Designing a minibinder against a bacterial VapC toxin

Target, a type II toxin-antitoxin system VapC family toxin: MEILLDTHVFLWYMAGDSRLSSSAKLYVDNRENIRYLSMASLWEIAIKYSYGRLTLMEPYETLIPRLLQANGINVLNMSVDHMSEVANLPFPSSTHRDPFDRLIIAQSRIEDIPVLSIDAKFDVYGIQRLW

Starting binder: MDDDEIVMAYSFMLVVAYNQSNPEEKEKVKKVAKKIFSDYKKDLEEEGNIEKAKEVTKITKEEMELFDSPEVKELAKSFLKSMKKLLDKNQ

The two are predicted to dock like this:
């Protein structure tokens, strides 16, 4: 199956972090699955790393490409249609304003790919969320 | 994320989409940008955050003028160059 990883799932998987559920880990471990990381997640990581809000064991430009290649994780490109879908997403309560999350949700809706995420706030957008 | 980080994230995503786009798509990106920031402004107003909503209006006008600025194009090119390495290996 195709699955779209949210940013935290990618980072937790690469770090071996126990916050990743056993079920979520099985989804990512299964090489029969086509696993995507959004370009939005790559940008979110780059921004947080550059501001010192995220620590990486190696420089971003070395570590991230190597981790993607070693794990066979594909990058899902951005398109005008994805950005148009972000513009069409409702604003539920003030608790869900993160543009990176909204772009991931928009990509899930346009591409019809479930999102692997702990965040139940994704459920209000009519997408399939796995965990 | 605070509101300044939210505006920056949208602005960057839109600039990247703009610079990847043909002329017809560039006009669509501009319309999308206006809608995204208009809806965000409305959300801020509904929360009573009027001062930030005024700020978003000013930023939206400035952003429309900056899509073609040399500085913003260079930032988008640098990001796309970094991502091209990732995309070429995965595709």
């Amino acid at each position: 199956m195709e699955i779209l990883l949210d940013t935290h799932v990618f980072l937790w998987y690469m770090a071996g972090d126990s916050r990743l559920s056993s079920s979520a880990k099985l989804y990512v471990d299964n090489r029969e699955n086509i696993r995507y990381l959004s370009m939005a997640s790559l940008w979110e990581i780059a921004i947080k790393y550059s501001y010192g809000r995220l620590t990486l064991m190696e420089p971003y430009e070395t570590l991230i490409p190597r981790l993607l290649q070693a794990n066979g994780i594909n990058v899902l490109n951005m398109s005008v249609d994805h950005m148009s879908e972000v513009a069409n997403l409702p604003f539920p309560s003030s608790t869900h304003r993160d543009p990176f999350d909204r772009l991931i949700i928009a990509q899930s809706r346009i591409e019809d790919i479930p999102v692997l995420s702990i965040d139940a706030k994704f459920d209000v957008y009519g997408i399939q969320r796995l965990w | 994320m605070d509101d300044d980080e939210i505006v920056m994230a949208y602005s960057f995503m839109l600039v990247v989409a703009y610079n990847q786009s043909n002329p017809e798509e560039k006009e669509k990106v501009k319309k999308v940008a206006k809608k995204i920031f208009s809806d965000y402004k409305k959300d801020l107003e509904e929360e009573g955050n009027i001062e930030k909503a005024k700020e978003v209006t000013k930023i939206t006008k400035e952003e429309m003028e900056l899509f073609d600025s040399p500085e913003v194009k260079e930032l988008a090119k640098s990001f796309l160059k970094s991502m091209k390495k990732l995309l070429d290996k995965n595709q």

The target site is largely hydrophobic. Binder helix 1 lies across the target's W43, M78, M83, P99 and F100, helix 2 runs from target V80 past A87 to F91 and R97, and helix 4 covers target M39, P65 and V75. All structures and binding effects here come from computation, with nothing tested in the laboratory. Each design makes replacements in the baseline, the best binder so far.

1. Q: What follows from I to V at position 6, M to E at position 8 and F to V at position 79? A: The design ranks about the same, so the baseline stays. The binder's V6 keeps target P99 but leaves R97, and its V79 keeps target W43 but leaves M39. Binder position 8 only grazes the target either way. This trimming appears tolerable.

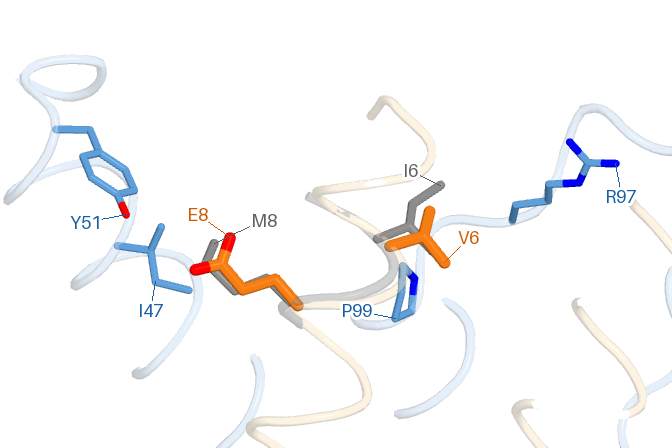
I to V at position 6 and M to E at position 8 near target I47, Y51, R97 and P99, with old side chains gray, new ones orange and target residues blue. The close-ups each come from a single predicted structure, whose polar contacts are dashed; only those that persist from model to model count as bonds in the text.

2. Q: What does A to L at position 17 do? A: Predicted affinity rises, and this becomes the baseline. The alanine hardly reaches target M83, whereas leucine rests against target S79, V80 and M83. Binder Q20 also gains a hydrogen bond to the target's M78 backbone. The larger nonpolar side chain probably fills space left empty in helix 1's interface.

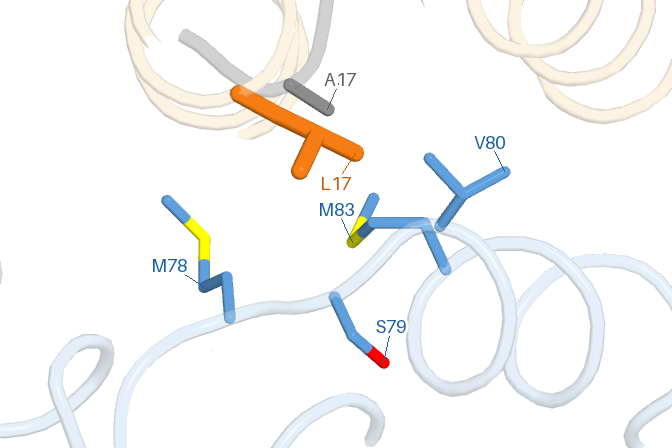
A to L at position 17, with target M78, S79, V80 and M83.

3. Q: How does L to F at position 75 fare? A: Predicted affinity holds about level, and the replacement is dropped. Neither side chain, in helix 4, touches the target consistently, so the ring likely has nothing to contribute.

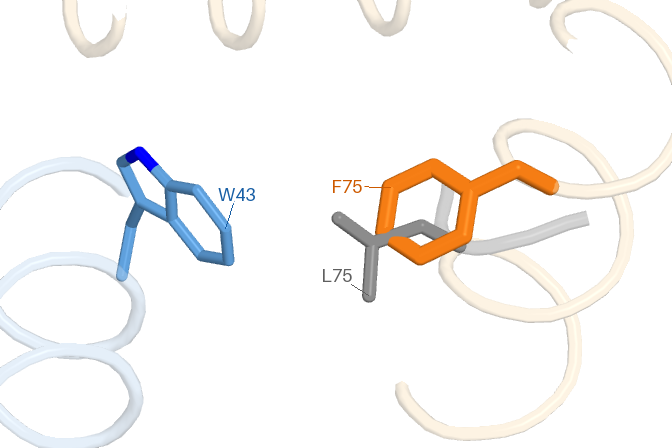
L to F at position 75, with target W43.

4. Q: What about V to F at position 16, K to R at position 35, Y to F at position 40 and E to Y at position 47? A: The ranking hardly moves, and none is kept. Binder R35 adds a hydrogen bond to target N88, but binder F16 loses target M78. Binder Y47 trades a salt bridge with target R97 for contact with S94, while binder position 40 stays peripheral. Gains and losses may cancel.

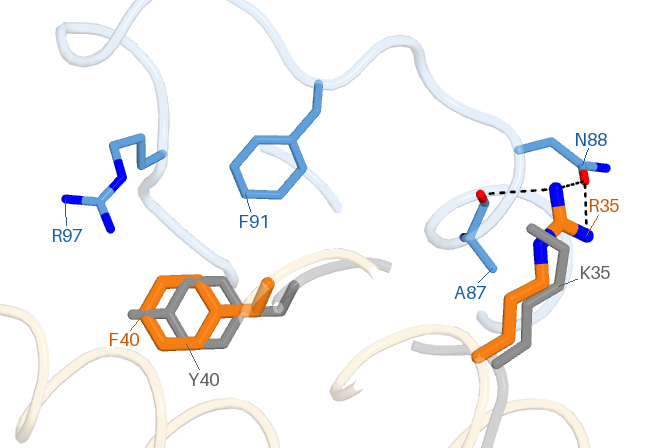
K to R at position 35 and Y to F at position 40, with target A87, N88, F91 and R97.

5. Q: What comes of F to Y at position 12, K to G at position 35 and F to L at position 79? A: This is expected to be a weaker binder and is set aside. Binder Y12 shifts from target W43 to I47, and binder L79 loses target M39 and nearly leaves W43. Glycine, a poor helix former, gives up the lysine's hold on target A87. Uncovering the target's tryptophan may be costly, though no replacement is isolated.

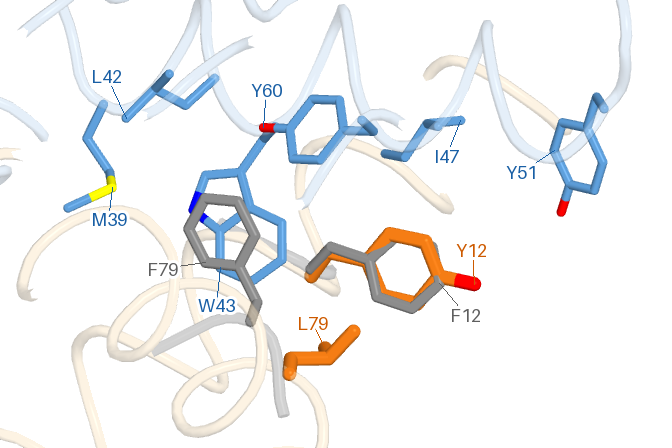
F to Y at position 12 and F to L at position 79, with target M39, W43, I47 and Y51.

6. Q: What happens with M to F at position 1, Y to E at position 10, F to T at position 12 and L to F at position 17? A: The design ranks far worse and is discarded. Its placement on the target is too uncertain to read new contacts. The original residues cover target W43, V80, M83 and P99, so removing two aromatic rings and enlarging the leucine could disrupt much of helix 1's fit.

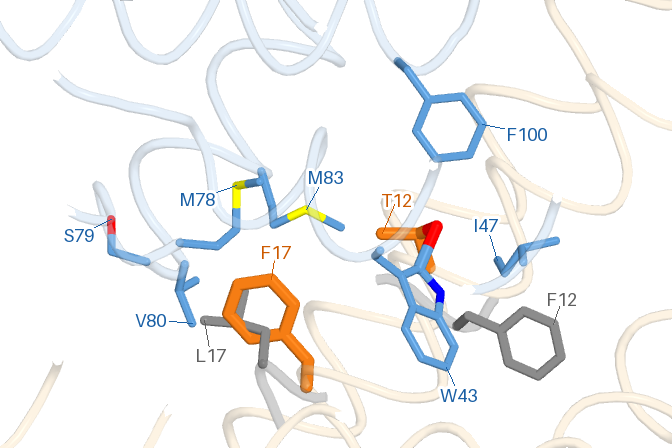
L to F at position 17 and F to T at position 12, with target W43, V80, M83 and F100.

7. Q: What does I to V at position 6 do alone? A: Predicted affinity is essentially unchanged, and isoleucine stays. Here both side chains lie against target R97 and P99, suggesting that the extra methyl group matters little.

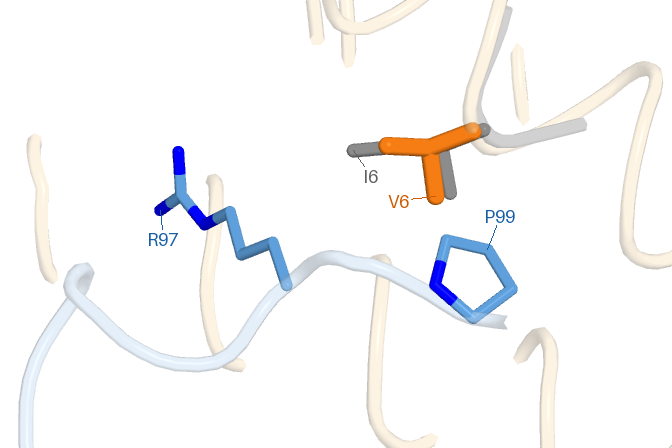
I to V at position 6, with target R97 and P99.

8. Q: How about D to N at position 39, Y to F at position 40 and D to Y at position 43? A: A stronger binder is expected, and all three enter the baseline. Binder N39 hydrogen-bonds to the target's A87 backbone, where aspartate makes little contact, and binder F40 settles against target F91. Binder Y43 gives up a salt bridge with target R97 but lies against both F91 and R97, as binder D3 forms its own bridge to that arginine. Aromatic rings plausibly suit this loop, although the credit cannot be divided.

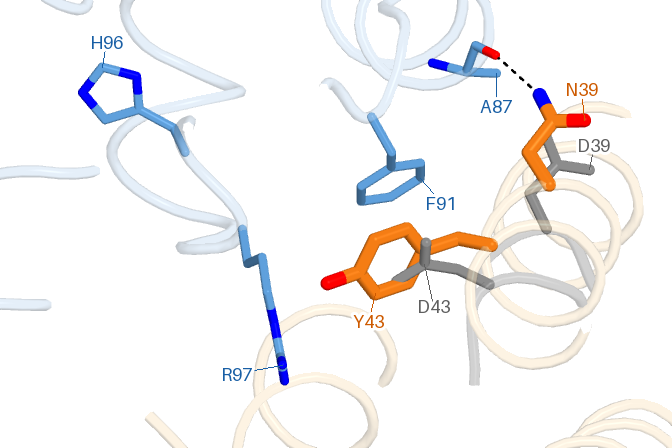
D to Y at position 43 and D to N at position 39, with target A87, F91, H96 and R97.

9. Q: What is the effect of A to E at position 9? A: The design ranks alongside the baseline, which stands. Like alanine, glutamate touches target P99 and F100, but it brings a negative charge near target D98. Any repulsion seems mild or offset, perhaps by binder F12 reaching target I47.

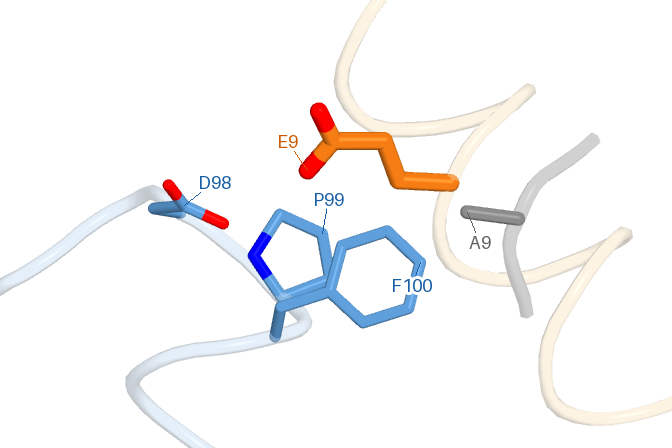
A to E at position 9, with target D98, P99 and F100.

10. Q: What follows from I to M at position 6 and E to I at position 25? A: Predicted affinity falls sharply, and both are rejected. Binder M6 still meets target R97 and P99, while binder I25 almost loses target V80. Binder M13 moves from target P99 and F100 toward M39 and M78, and binder V16 leaves target W43. Helix 1 may have shifted, but which replacement is responsible is unclear.

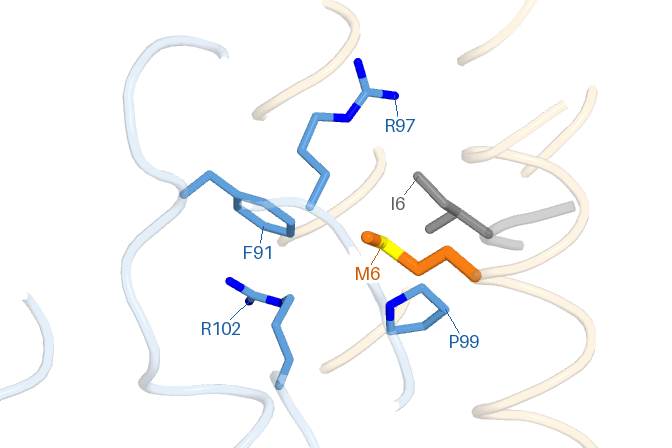
I to M at position 6, with target F91, R97, P99 and R102.

11. Q: What about V to N at position 16, V to I at position 32 and M to Q at position 83? A: Predicted affinity barely changes, and the baseline remains. Binder N16 retains target W43, and binder I32 retains target M83 and S84. Binder Q83 still touches target M39 and adds a hydrogen bond to N77. With the same partners retained, the two new amides appear acceptable here.

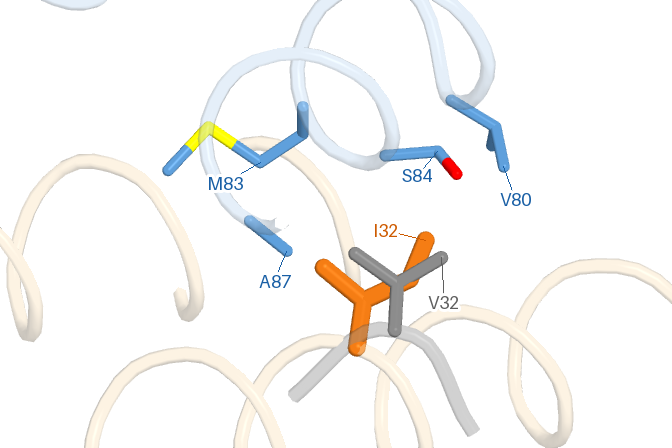
V to I at position 32, with target V80, M83, S84 and A87.

12. Q: What results from S to F at position 21, E to Q at position 25, I to L at position 36 and Y to H at position 43? A: A much weaker binder is expected, so nothing carries forward. No reliable bound arrangement emerges. The replaced residues sit by target V80, A87, F91 and R97, so both ends of helix 2 may be disturbed, but the cause is unresolved.

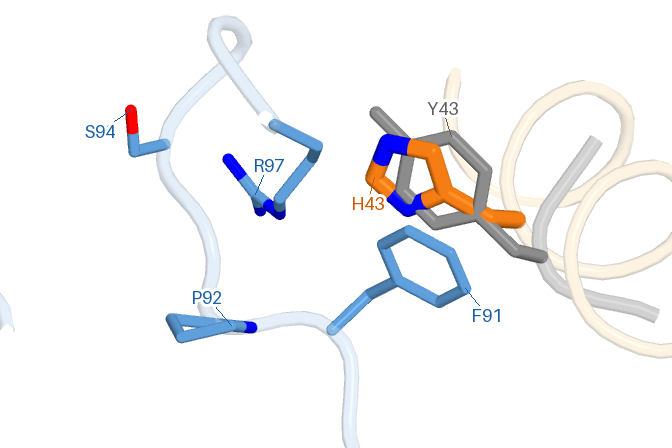
Y to H at position 43, with target F91, P92, S94 and R97.

13. Q: How do A to S at position 9, F to Y at position 12, K to Y at position 35 and N to D at position 39 fare? A: The design ranks far worse and is abandoned. Binder S9 and Y12 keep their partners, with Y12 adding target I47. However, binder Y35 loses the hydrogen bond to target N88, and binder D39 loses the one to the A87 backbone, touching target F91 instead. Aspartate cannot donate to a backbone carbonyl as asparagine can, which may explain part of the drop.

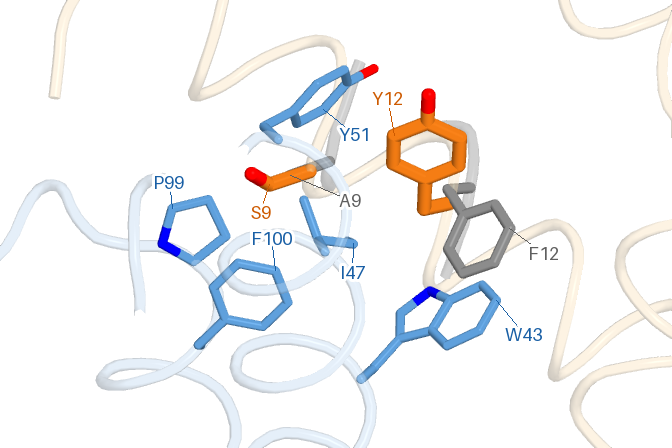
A to S at position 9 and F to Y at position 12, with target W43, I47, P99 and F100.

14. Q: What comes of A to E at position 9, M to Q at position 83, L to I at position 86 and L to V at position 87? A: Predicted affinity rises, making this the baseline. Binder Q83 moves from target M39 to W43 and Y60, hydrogen-bonding to the latter. Binder I86 adds target E61 to Y60 and P65, and binder V87 keeps target M39 and V75. Binder E9 again sits near target D98; since it is neutral alone, a better-seated helix 4 is the likelier explanation.

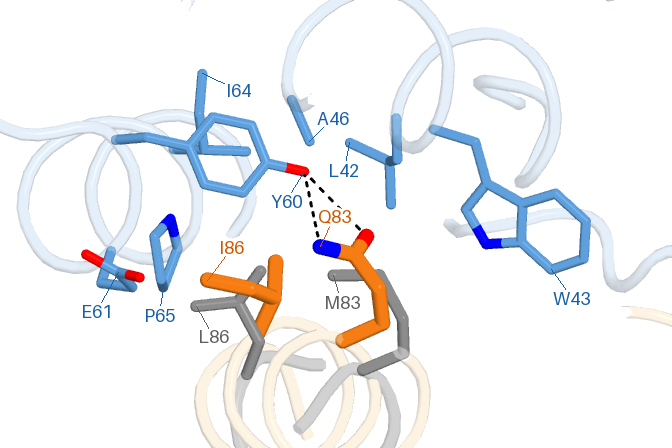
L to I at position 86 and M to Q at position 83, with target W43, Y60, E61 and P65.

15. Q: What happens with F to H at position 12, Y to E at position 43 and F to Q at position 79? A: The design ranks worse, and the baseline holds. Binder E43 forms a salt bridge with target R97, but binder H12 loses target I47, and binder Q79 lets go of target W43 and A46. The charge pair apparently cannot repay the lost hydrophobic packing.

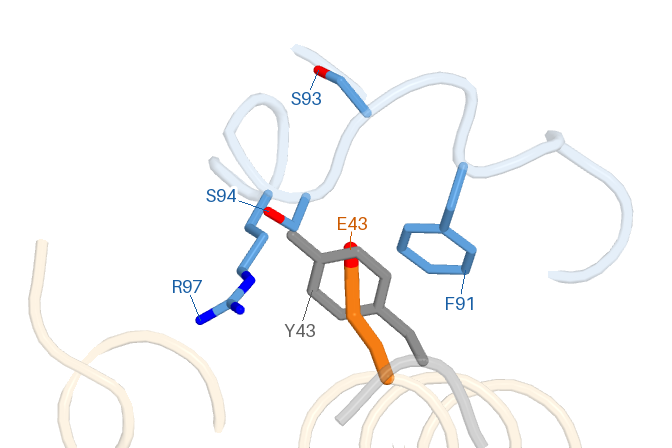
Y to E at position 43, with target F91, S93, S94 and R97.

16. Q: What does V to F at position 87 do? A: Predicted affinity falls, so valine stays. Valine nestles against target M39 and V75, whereas phenylalanine finds no lasting contact, and binder N90 loses target L68. The ring is probably too bulky for a spot that accepts leucine or valine.

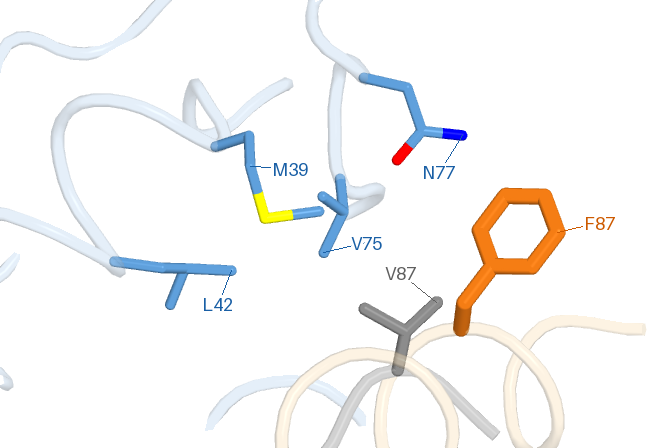
V to F at position 87, with target M39, L42, V75 and N77.

17. Q: What about M to L at position 13 and V to I at position 32? A: This is expected to be a stronger binder and becomes the baseline. Binder L13 keeps the methionine's partners, target W43, M83, P99, F100 and L103, while binder I32 keeps target M83 and S84. Binder F12 gains target F100, but some contacts elsewhere lapse. The contacts do not clearly explain the gain; the less flexible leucine may fit more snugly.

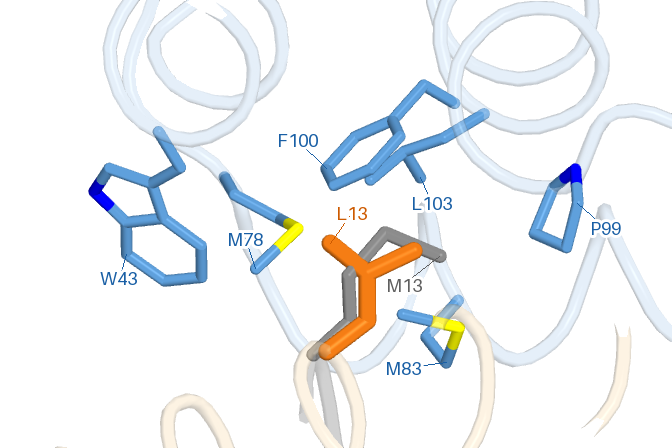
M to L at position 13, with target W43, M83, P99, F100 and L103.

18. Q: What follows from V to N at position 16 and M to L at position 64? A: Predicted affinity falls steeply, and neither is adopted. Binder N16 still touches target W43, and position 64, in binder helix 3, has no consistent target contact either way. Yet binder L13 loses target W43, and binder F12 loses target F100. Because the asparagine is tolerated in design 11, altered packing within the binder or the changed surroundings may be responsible.

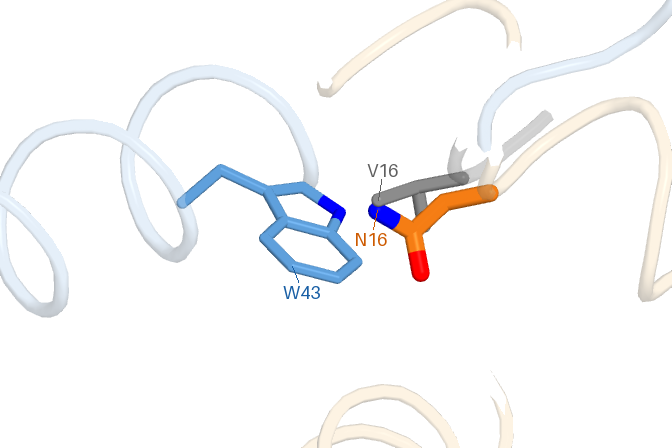
V to N at position 16, with target W43.

The best binder overall is design 17, which combines the replacements from designs 2, 8, 14 and 17. It ranks far better than the start and has a confidently predicted interface.

Final binder: MDDDEIVMEYSFLLVVLYNQSNPEEKEKVKKIAKKIFSNFKKYLEEEGNIEKAKEVTKITKEEMELFDSPEVKELAKSFLKSQKKIVDKNQ

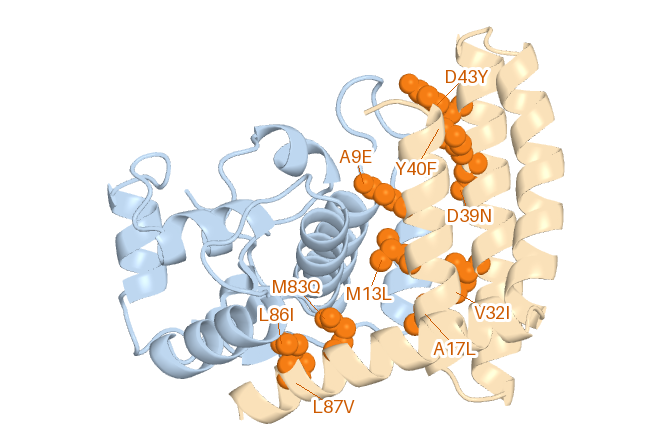
The whole final complex, with the target pale blue, the binder pale orange and side chains that differ from the start as orange spheres.

The predictions favor nonpolar side chains along helix 1: phenylalanine at binder position 12 against target W43, leucine at 13 among target W43, M83 and F100, and leucine at 17 against target V80 and M83. In helix 2, they favor isoleucine at 32, hydrogen-bond donors at 35 and 39 for target N88 and the A87 backbone, and aromatic rings at 40 and 43 near target F91. Helix 4 does well with phenylalanine at 79, glutamine at 83 facing target Y60, and compact branched residues at 86 and 87. Many of these preferences rest on grouped replacements and are tentative.

The clearest thing to avoid is a bulky ring at binder position 87. The predictions also caution against replacing binder F12, removing the donors at 35 and 39, and trading aromatic packing for polar side chains, even when a salt bridge results.